Substitutions in an antibody Fv against a CheY-like chemotaxis protein

The target was a CheY-like chemotaxis protein from Pigmentiphaga litoralis.

Target sequence: MSLTPASSDPVTGLRVLVVDDHMDAAEALGILLEVFGHDVKTSFDGQQAIDTIVAWEPDLVLMDLSLPVVDGYEAGKRVQAHVASHPDFPLPYMAALSGFSGDAERERTAQCGYARHLVKPVGPDQLKAVIAEAARHRDARNASAAG

Starting Fv, with its heavy chain (HC) and light chain (LC) each numbered sequentially: VH: QVQLQESGPGLVAPSQSLSITCTVSGFSLSKSIINWVRQPPGKGLEWLGMIYDNGNKVYNSALKSRLSISKDNSKSQVFLKMNSLHTDDTARYYCAREIFFVLDYWGQGTTVTVSS VL: DIVLTQSPASLSASVGETVTITCRASGNEWPPSAWYQQKQGKSPQLLVYYTKLLADGVPSRFSGSGSGTQYSLKINSLQPDDFGSYYCQHDDTAITFGGGTKLEIK

Predicted complex (target, then binder):
Amino acid sequence: MSLTPASSDPVTGLRVLVVDDHMDAAEALGILLEVFGHDVKTSFDGQQAIDTIVAWEPDLVLMDLSLPVVDGYEAGKRVQAHVASHPDFPLPYMAALSGFSGDAERERTAQCGYARHLVKPVGPDQLKAVIAEAARHRDARNASAAG
Amino acid sequence: QVQLQESGPGLVAPSQSLSITCTVSGFSLSKSIINWVRQPPGKGLEWLGMIYDNGNKVYNSALKSRLSISKDNSKSQVFLKMNSLHTDDTARYYCAREIFFVLDYWGQGTTVTVSS
Amino acid sequence: DIVLTQSPASLSASVGETVTITCRASGNEWPPSAWYQQKQGKSPQLLVYYTKLLADGVPSRFSGSGSGTQYSLKINSLQPDDFGSYYCQHDDTAITFGGGTKLEIK
């Protein structure tokens, strides 16, 4: 009996919200993720991001912290509060995009509900890793709901 | 409209330094990644380095000891400096904007000739 | 470091012909490749990105394809304006260009 190796195909089919007030950057990342087979929406400020998270229930949120109207720190806090008050709401995998790399900044983003802190510029390997993490998060969440 | 424009010294003697300025318009430099690329006469493209929106830099490892990239967001300018010039550094020098792994806009380039 | 081997280095073809240029990466195939066109005396311009998407204003007779470490640029029905040099690009933590292909009219 011959065993076929497991497929190493890339993760596909995630619902990904990209949040960045630099529209060219948000659009480019969205196109890249769509080429990899994901469902993508973009938002350009923190309030739009919160509204989209609540309505669309993404699997992954890539959130720039420096946003107008509601910044990414406050947006993260509001998503965390929404999850706490809505037990059936599926928690997205929250990833912060930050210009800062220190331990204090990582702790700050964690306190705002971000599971992942990515230092800009986000390289190819970091992006692949966060996508894989989000897929595992979704799968674990779905398994718990079924049980 | 997105534009990038390089300005440099033209002719420089060996062992001296070159300085090139890339002036950008139509987009926010403070939120953008700028790359430097050169092309010797009749030859291909050689990546020199980049400066990220947060000011962090990456350089071509073969040239790192001679290169410096900086920027001034308030002037919408990016600067390339190369020390200890050789005649091999004769090339057309370009700046280009990067959006997620793609160089979507390039300047016209400026030619620097290194000759005694 | 990724090495990009681009072939052929030079190619002569007639108007109306179809040509294919290839680019082989020595390692990591992510992110997808880009192609740049450089007409004589001009700056490079983005032609194809993310393996197969055409930049704005690029005619549909250009197409990109590839998977793994092998990528191709195909130009159907060559026009006089298409000759010049073509470069593939890969990005890991640093940008790498292929050696270039000079496309000349026969």
């Amino acid at each position: 009996m011959s065993l076929t190796p497991a497929s190493s195909d890339p993760v596909t089919g995630l619902r990904v919200l990209v949040v960045d007030d630099h529209m060219d950057a948000a659009e480019a990342l969205g196109i890249l993720l769509e080429v990899f087979g994901h469902d993508v929406k973009t938002s350009f400020d923190g309030q739009q991001a919160i509204d989209t998270i609540v309505a669309w229930e993404p699997d992954l949120v890539l959130m720039d912290l420096s946003l107008p109207v509601v910044d990414g720190y406050e947006a993260g806090k509001r998503v965390q509060a929404h999850v706490a008050s809505h037990p059936d709401f599926p928690l997205p995998y929250m990833a912060a995009l930050s210009g800062f790399s220190g331990d204090a900044e990582r702790e700050r983003t964690a306190q705002c509900g971000y599971a992942r802190h990515l230092v800009k510029p986000v390289g190819p390997d970091q992006l692949k890793a966060v996508i894989a993490e989000a897929a595992r998060h979704r799968d674990a969440r779905n398994a718990s709901a079924a049980g | 409209q997105v534009q990038l424009q390089e300005s440099g010294p033209g002719l420089v003697a060996p062992s001296q330094s070159l300085s090139i300025t890339c002036t950008v318009s139509g987009f926010s430099l403070s939120k953008s990644i700028i790359n430097w690329v050169r092309q010797p006469p009749g030859k291909g493209l050689e990546w020199l380095g980049m400066i990220y929106d947060n000011g962090n830099k990456v350089y071509n490892s073969a040239l790192k000891s001679r290169l410096s990239i900086s920027k001034d967001n308030s002037k919408s300018q990016v600067f390339l400096k190369m020390n200890s010039l050789h005649t091999d550094d004769t090339a057309r020098y370009y700046c280009a904007r990067e959006i997620f792994f793609v160089l979507d806009y390039w300047g016209q380039g400026t030619t620097v000739t290194v000759s005694s | 470091d990724i090495v990009l081997t681009q072939s052929p280095a030079s190619l002569s073809a007639s108007v109306g012909e179809t040509v294919t240029i290839t680019c082989r990466a020595s390692g990591n195939e992510w992110p997808p490749s880009a192609w740049y066109q450089q007409k004589q005396g001009k700056s490079p311009q983005l032609l194809v990105y993310y393996t197969k998407l055409l930049a704005d204003g690029v005619p549909s007779r250009f197409s990109g394809s590839g998977s793994g470490t092998q990528y191709s640029l195909k130009i159907n029905s060559l026009q006089p304006d298409d000759f010049g040099s073509y470069y593939c690009q890969h990005d890991d933590t640093a940008i790498t260009f292929g050696g270039g292909t000079k496309l000349e009219i026969k």

All structures, gains, losses and neutral results here were estimated by computation rather than measured.

The first step put arginine in place of HC Phe101, in CDR-H3, and was predicted to weaken binding greatly. The phenylalanine had rested against target Leu32, Gly123 and Pro124, whereas the arginine variant could not be placed on the target with confidence. That patch is nonpolar and probably offered a charged side chain little in return for shedding its water. The starting design remained the incumbent, meaning the best so far.

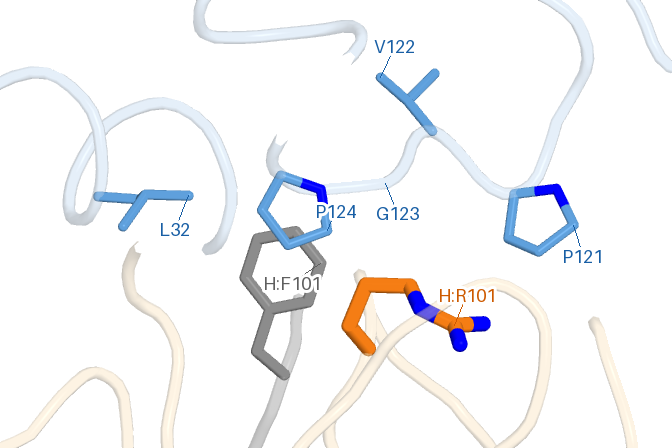
Arginine (orange) in place of HC Phe101 (gray), with target Leu32, Pro121, Val122, Gly123 and Pro124 in blue. Here and below, any dashes link polar atoms that lie close in one sampled model; the text counts only contacts that most of the models share.

The second step combined asparagine in place of HC Ser32, tyrosine in place of HC Phe101 and isoleucine in place of LC Pro31. The modelled interface improved, and all three were carried forward. Tyrosine kept the old ring's packing and added hydrogen bonds to the target backbone at Val122 and Gly123. HC Asn32, in CDR-H1, only grazed target His22, as the serine had, and LC Ile31, in CDR-L1, took over the proline's contact with target Pro124. HC Ile33 also came to lie against target Pro121. Since the substitutions arrived together, none could be given the credit.

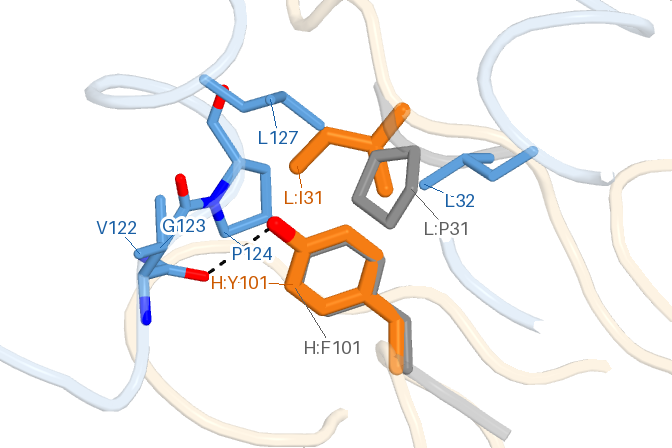
Tyrosine in place of HC Phe101 and isoleucine in place of LC Pro31, with target Leu32, Val122, Gly123 and Pro124.

Aspartate in place of HC Ile33, in CDR-H1, came next and was predicted to be neutral. The isoleucine's packing against target Pro121 disappeared, and the aspartate found no lasting partner. That small hydrophobic contact therefore seemed to be worth little. The incumbent kept its isoleucine.

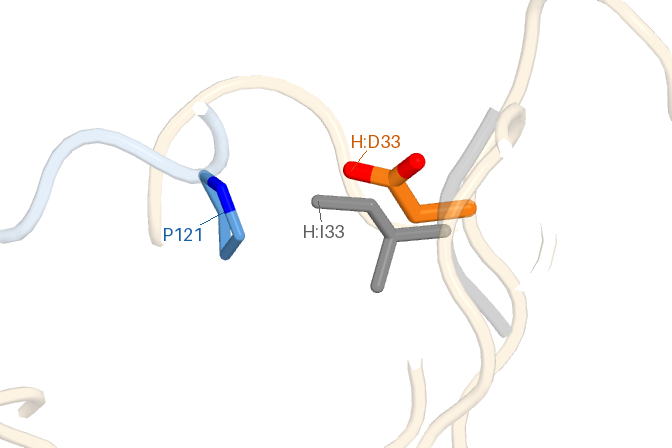
Aspartate in place of HC Ile33, with target Pro121.

The fourth step put asparagine in place of LC Glu29, isoleucine in place of LC Trp30 and arginine in place of LC Asp92, and the modelled interface deteriorated. Both acidic residues had sat near the like charge of target Asp125, while the tryptophan had lain against target Phe36 and Lys128. None of the replacements held a consistent contact, and the Fv shifted on the target. Removing charge repulsion can help in principle, but any such benefit was apparently outweighed. The cause could not be pinned on one substitution, and the set was dropped.

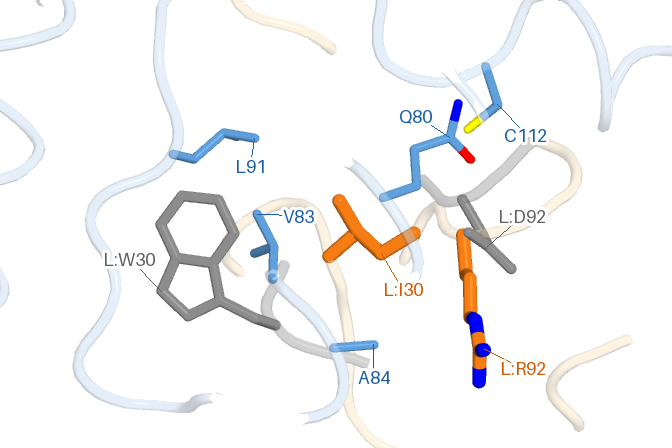
Isoleucine in place of LC Trp30 and arginine in place of LC Asp92, with the earlier binder overlaid on the new pose and target Gln80, Val83, Ala84, Leu91 and Cys112 drawn.

Arginine in place of HC Tyr101 was predicted to be strongly deleterious. The tyrosine had covered target Leu32, Gly123 and Pro124 and bonded to the backbone there, and without it no reliable binding mode emerged. Arginine had now failed to stand in for either aromatic residue, which suggested that its charge, its flexibility or both suited this site poorly. Tyrosine stayed.

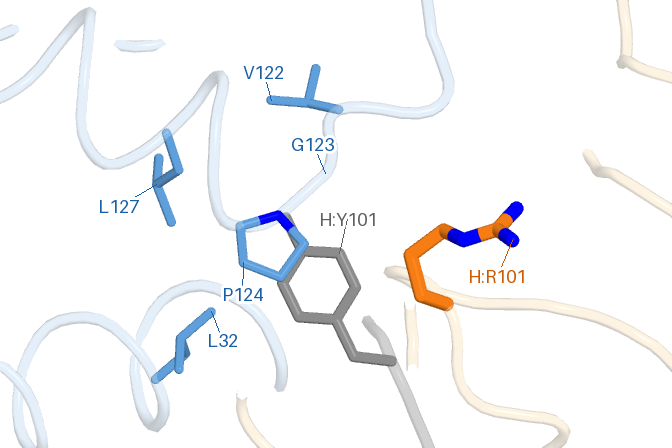
Arginine in place of HC Tyr101, with target Leu32, Val122, Gly123, Pro124 and Leu127.

The sixth step, tyrosine in place of LC Asp91 in CDR-L3, was predicted to strengthen binding. The aspartate had only skimmed target Pro124, whereas the tyrosine packed against it, and LC Ile31 lost its own contact with that proline. Aromatic rings sit well against proline rings, so exchanging a carboxylate for one plausibly gave this nonpolar spot a better partner. The variant became the incumbent.

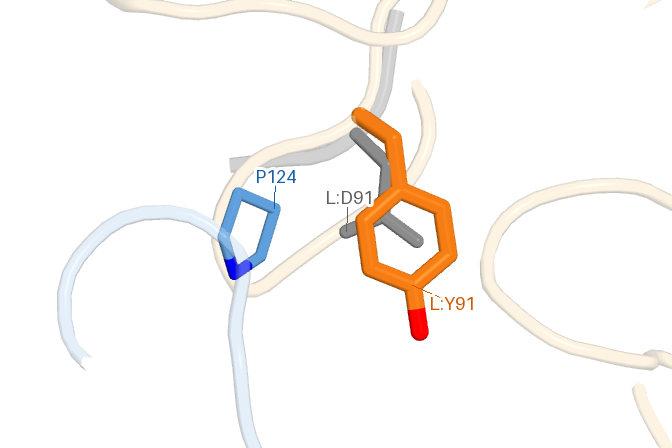
Tyrosine in place of LC Asp91, with target Pro124.

Isoleucine in place of LC Trp30 was then tried alone, and predicted binding was essentially unchanged. The tryptophan had spanned target Phe36, Pro124, Leu127 and Lys128, yet the isoleucine made no persistent contact, and LC Lys52 also came away from target Val35. The contacts did not explain why so much packing could go at no evident cost. The result did suggest that this substitution alone had not caused the setback in the fourth step. The incumbent retained tryptophan.

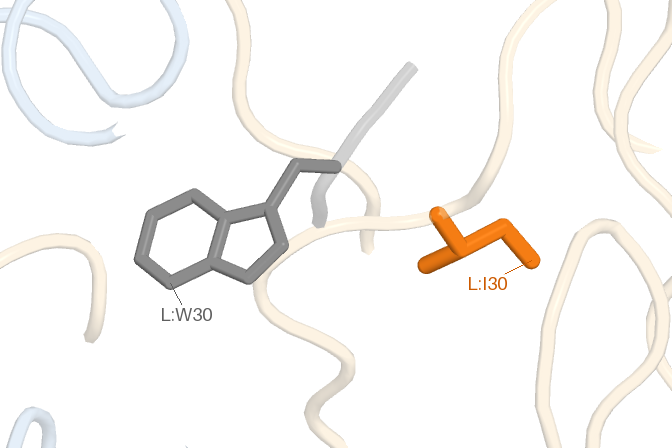
Isoleucine in place of LC Trp30, with the earlier binder overlaid on the new pose and no target residue near enough to draw.

The eighth step brought valine in place of HC Ile99, glutamine in place of HC Tyr101 and leucine in place of LC Ile31. Together they were predicted to weaken binding severely. Beforehand, HC Ile99 had lain along target Asp24, Ala25 and Ala28, HC Tyr101 had supplied its packing and backbone hydrogen bonds, and LC Ile31 had lacked a stable contact. Afterwards the complex was too uncertain to interpret. Given the arginine results, losing the ring at HC 101 was the likeliest cause, although this step did not isolate it. None of the three was kept.

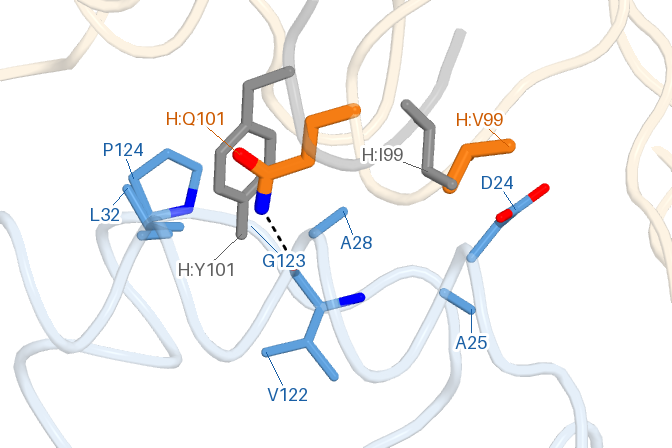
Glutamine in place of HC Tyr101 and valine in place of HC Ile99, with target Asp24, Ala25, Ala28, Leu32 and Val122 to Pro124.

With tyrosine in place of HC Phe100, in CDR-H3, the modelled interface improved. Both rings lay against Ala25, Ala28 and Leu29 on a target helix, and the added hydroxyl showed no hydrogen bond to the target. The differences appeared elsewhere: HC Asn32 gained a hydrogen bond to target His22, while HC Ile99 loosened from target Ala25 and Ala28, and LC Lys52 from target Val35. A small resettling of the loops may have produced the gain, but the tyrosine's own contacts did not account for it. It was carried forward.

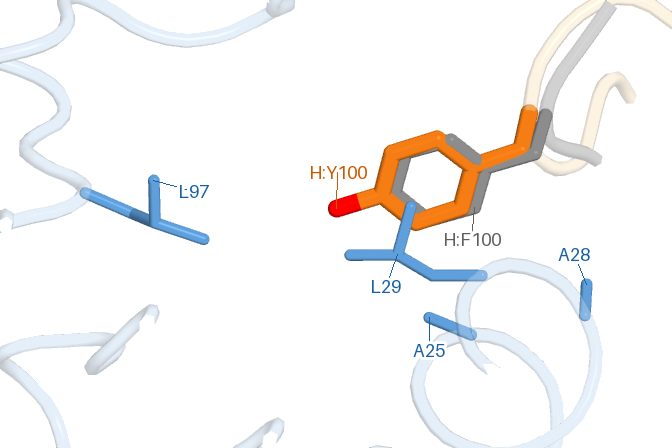
Tyrosine in place of HC Phe100, with target Ala25, Ala28, Leu29 and Leu97.

The tenth step put valine in place of HC Tyr101 and was predicted to be highly deleterious. Where the tyrosine had bridged target Leu32 and the stretch from Val122 to Pro124, valine left the Fv without a dependable placement. Valine is nonpolar and uncharged, so hydrophobicity alone seemed insufficient here. The site probably needed the reach and flat face of a ring, and the incumbent stood.

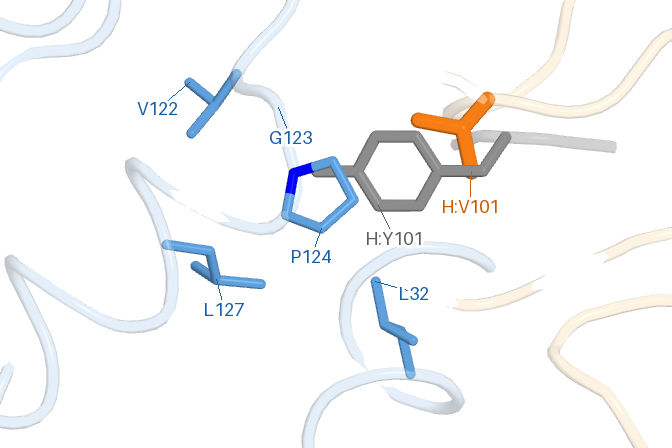
Valine in place of HC Tyr101, with target Leu32, Val122, Gly123, Pro124 and Leu127.

Lysine in place of LC Leu53, in CDR-L2, was predicted to be beneficial and joined the incumbent. Leucine had touched only target Val35, while lysine lay across both Ile31 and Val35 of the target, and LC Tyr50 gained packing against target Ala28. No salt bridge appeared. The lysine's long hydrocarbon stem may have covered these nonpolar residues while leaving its charged tip in water.

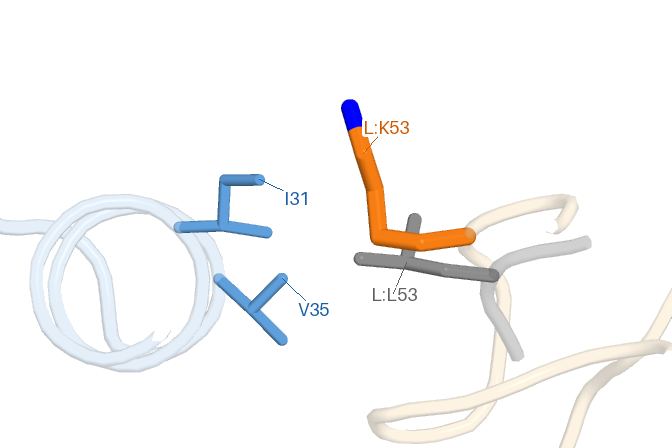
Lysine in place of LC Leu53, with target Ile31 and Val35.

The twelfth step returned to isoleucine in place of LC Trp30, and the prediction was again neutral. By then the tryptophan reached target Ile131 as well as Phe36, Pro124, Leu127 and Lys128, and the isoleucine held on to none of them. The same result in a second background suggested that this broad patch contributed less than its size implied. The substitution was not adopted.

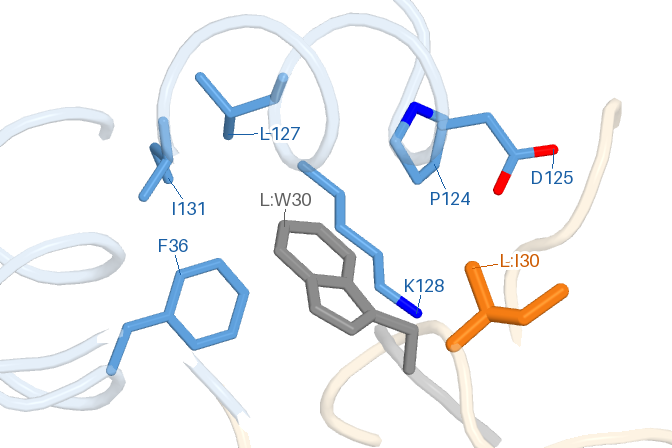
Isoleucine in place of LC Trp30, with target Phe36, Pro124, Asp125, Leu127, Lys128 and Ile131.

Next came glutamate in place of HC Asp53, in CDR-H2, together with glycine in place of LC Thr51, in CDR-L2. The pair was predicted to strengthen binding, and both were kept. The aspartate had brushed target Lys120, and the glutamate brushed target Pro121 instead. Neither residue at LC 51 engaged the target consistently, and LC Pro32 lost its packing against target Leu32. These contacts offered no clear reason for the gain and no way to divide it between the two substitutions.

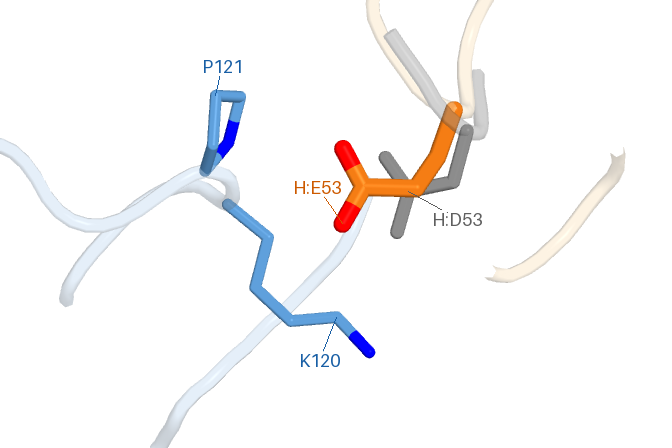
Glutamate in place of HC Asp53, with target Lys120 and Pro121.

Phenylalanine in place of HC Tyr101 left the modelled interface about as good as before. The ring still met target Leu32, Gly123 and Pro124, but the hydrogen bond to the backbone of target Val122 was gone. This comparison isolated the hydroxyl and suggested that the ring did most of the work. It also cautioned against crediting the gain in the second step to the new hydrogen bonds. Tyrosine remained in the incumbent.

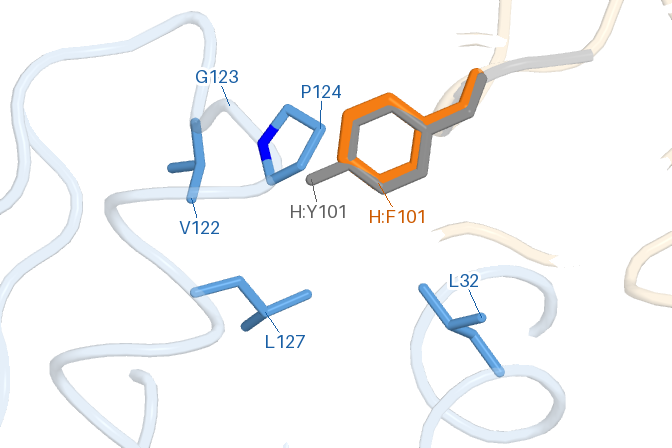
Phenylalanine in place of HC Tyr101, with target Leu32, Val122, Gly123, Pro124 and Leu127.

The fifteenth step put tryptophan in place of HC Ile99, in CDR-H3, and the modelled interface deteriorated sharply. The isoleucine had made only glancing contact with target His22, Asp24, Ala25 and Ala28. Tryptophan packed against target Ala28, but HC Asn32 lost both its hydrogen bond and its packing with target His22, and LC Tyr49 parted from target Ile31. The bulky indole probably did not fit without pushing neighbouring contacts apart. It was discarded.

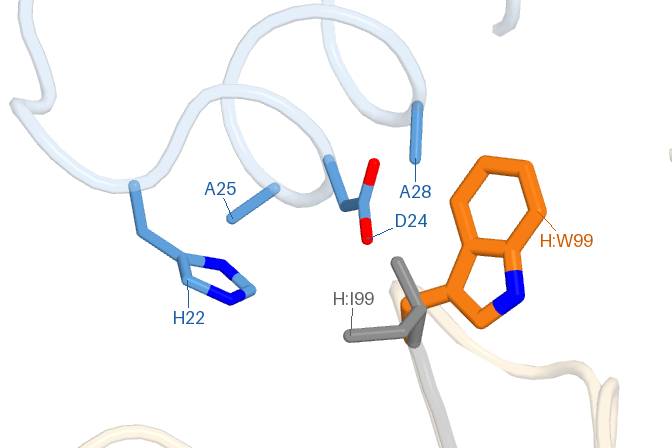
Tryptophan in place of HC Ile99, with target His22, Asp24, Ala25 and Ala28.

Isoleucine in place of HC Tyr100 was predicted to be neutral. It covered the same target residues, Ala25, Ala28 and Leu29, while HC Ile99 gained packing against target Asp24 and LC Tyr50 lost its contact with target Ala28. Unlike HC 101, this position appeared to manage without a ring, provided a sizeable hydrophobic side chain lay on the helix. The incumbent was unchanged.

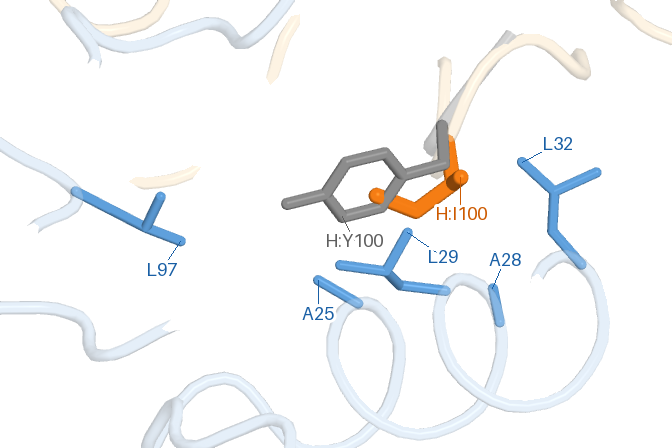
Isoleucine in place of HC Tyr100, with target Ala25, Ala28, Leu29, Leu32 and Leu97.

The best design overall was the incumbent from the thirteenth step, which had a confidently modelled interface and was predicted to bind far better than the start. It differed by HC Asn32, Glu53, Tyr100 and Tyr101, and by LC Ile31, Gly51, Lys53 and Tyr91.

Final Fv: VH: QVQLQESGPGLVAPSQSLSITCTVSGFSLSKNIINWVRQPPGKGLEWLGMIYENGNKVYNSALKSRLSISKDNSKSQVFLKMNSLHTDDTARYYCAREIYYVLDYWGQGTTVTVSS VL: DIVLTQSPASLSASVGETVTITCRASGNEWIPSAWYQQKQGKSPQLLVYYGKKLADGVPSRFSGSGSGTQYSLKINSLQPDDFGSYYCQHYDTAITFGGGTKLEIK

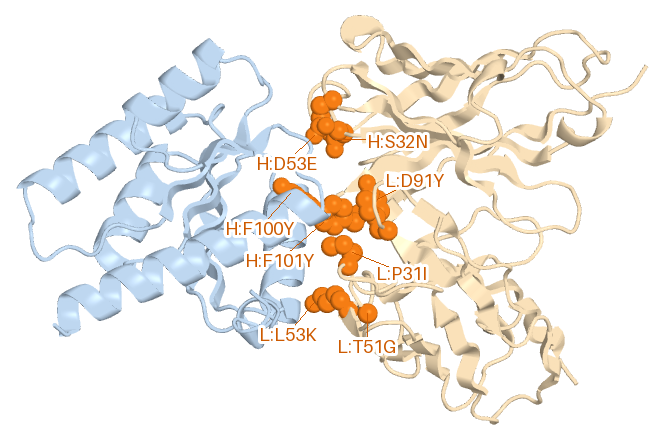
The whole final complex, with the target in pale blue, the binder in pale orange and the side chains that differ from the start as orange spheres.

Taken together, the predictions favored a binder that covered the nonpolar face of the target helix from Ala25 to Phe36 and the neighbouring stretch from Pro121 to Pro124. The clearest need was an aromatic ring at HC 101, either tyrosine or phenylalanine, between target Leu32 and Pro124. At HC 100, tyrosine did better than phenylalanine, and isoleucine did about as well as tyrosine. Tyrosine was preferred to aspartate at LC 91, against target Pro124, and lysine to leucine at LC 53, near target Ile31. At the polar end of the final model, HC Lys31 and Arg97 formed salt bridges with target Asp21 and Asp24 respectively, and HC Asn32 hydrogen-bonded to target His22, although none of these was tested alone.

The predictions argued against arginine or valine at HC 101, probably against glutamine there too, and against anything as bulky as tryptophan at HC 99. They also disfavored the combined change at LC 29, 30 and 92. HC Ile33 and LC Trp30 each touched the target but could be replaced at little predicted cost, so the features most worth preserving were the ring at HC 101 and a modestly sized side chain at HC 99.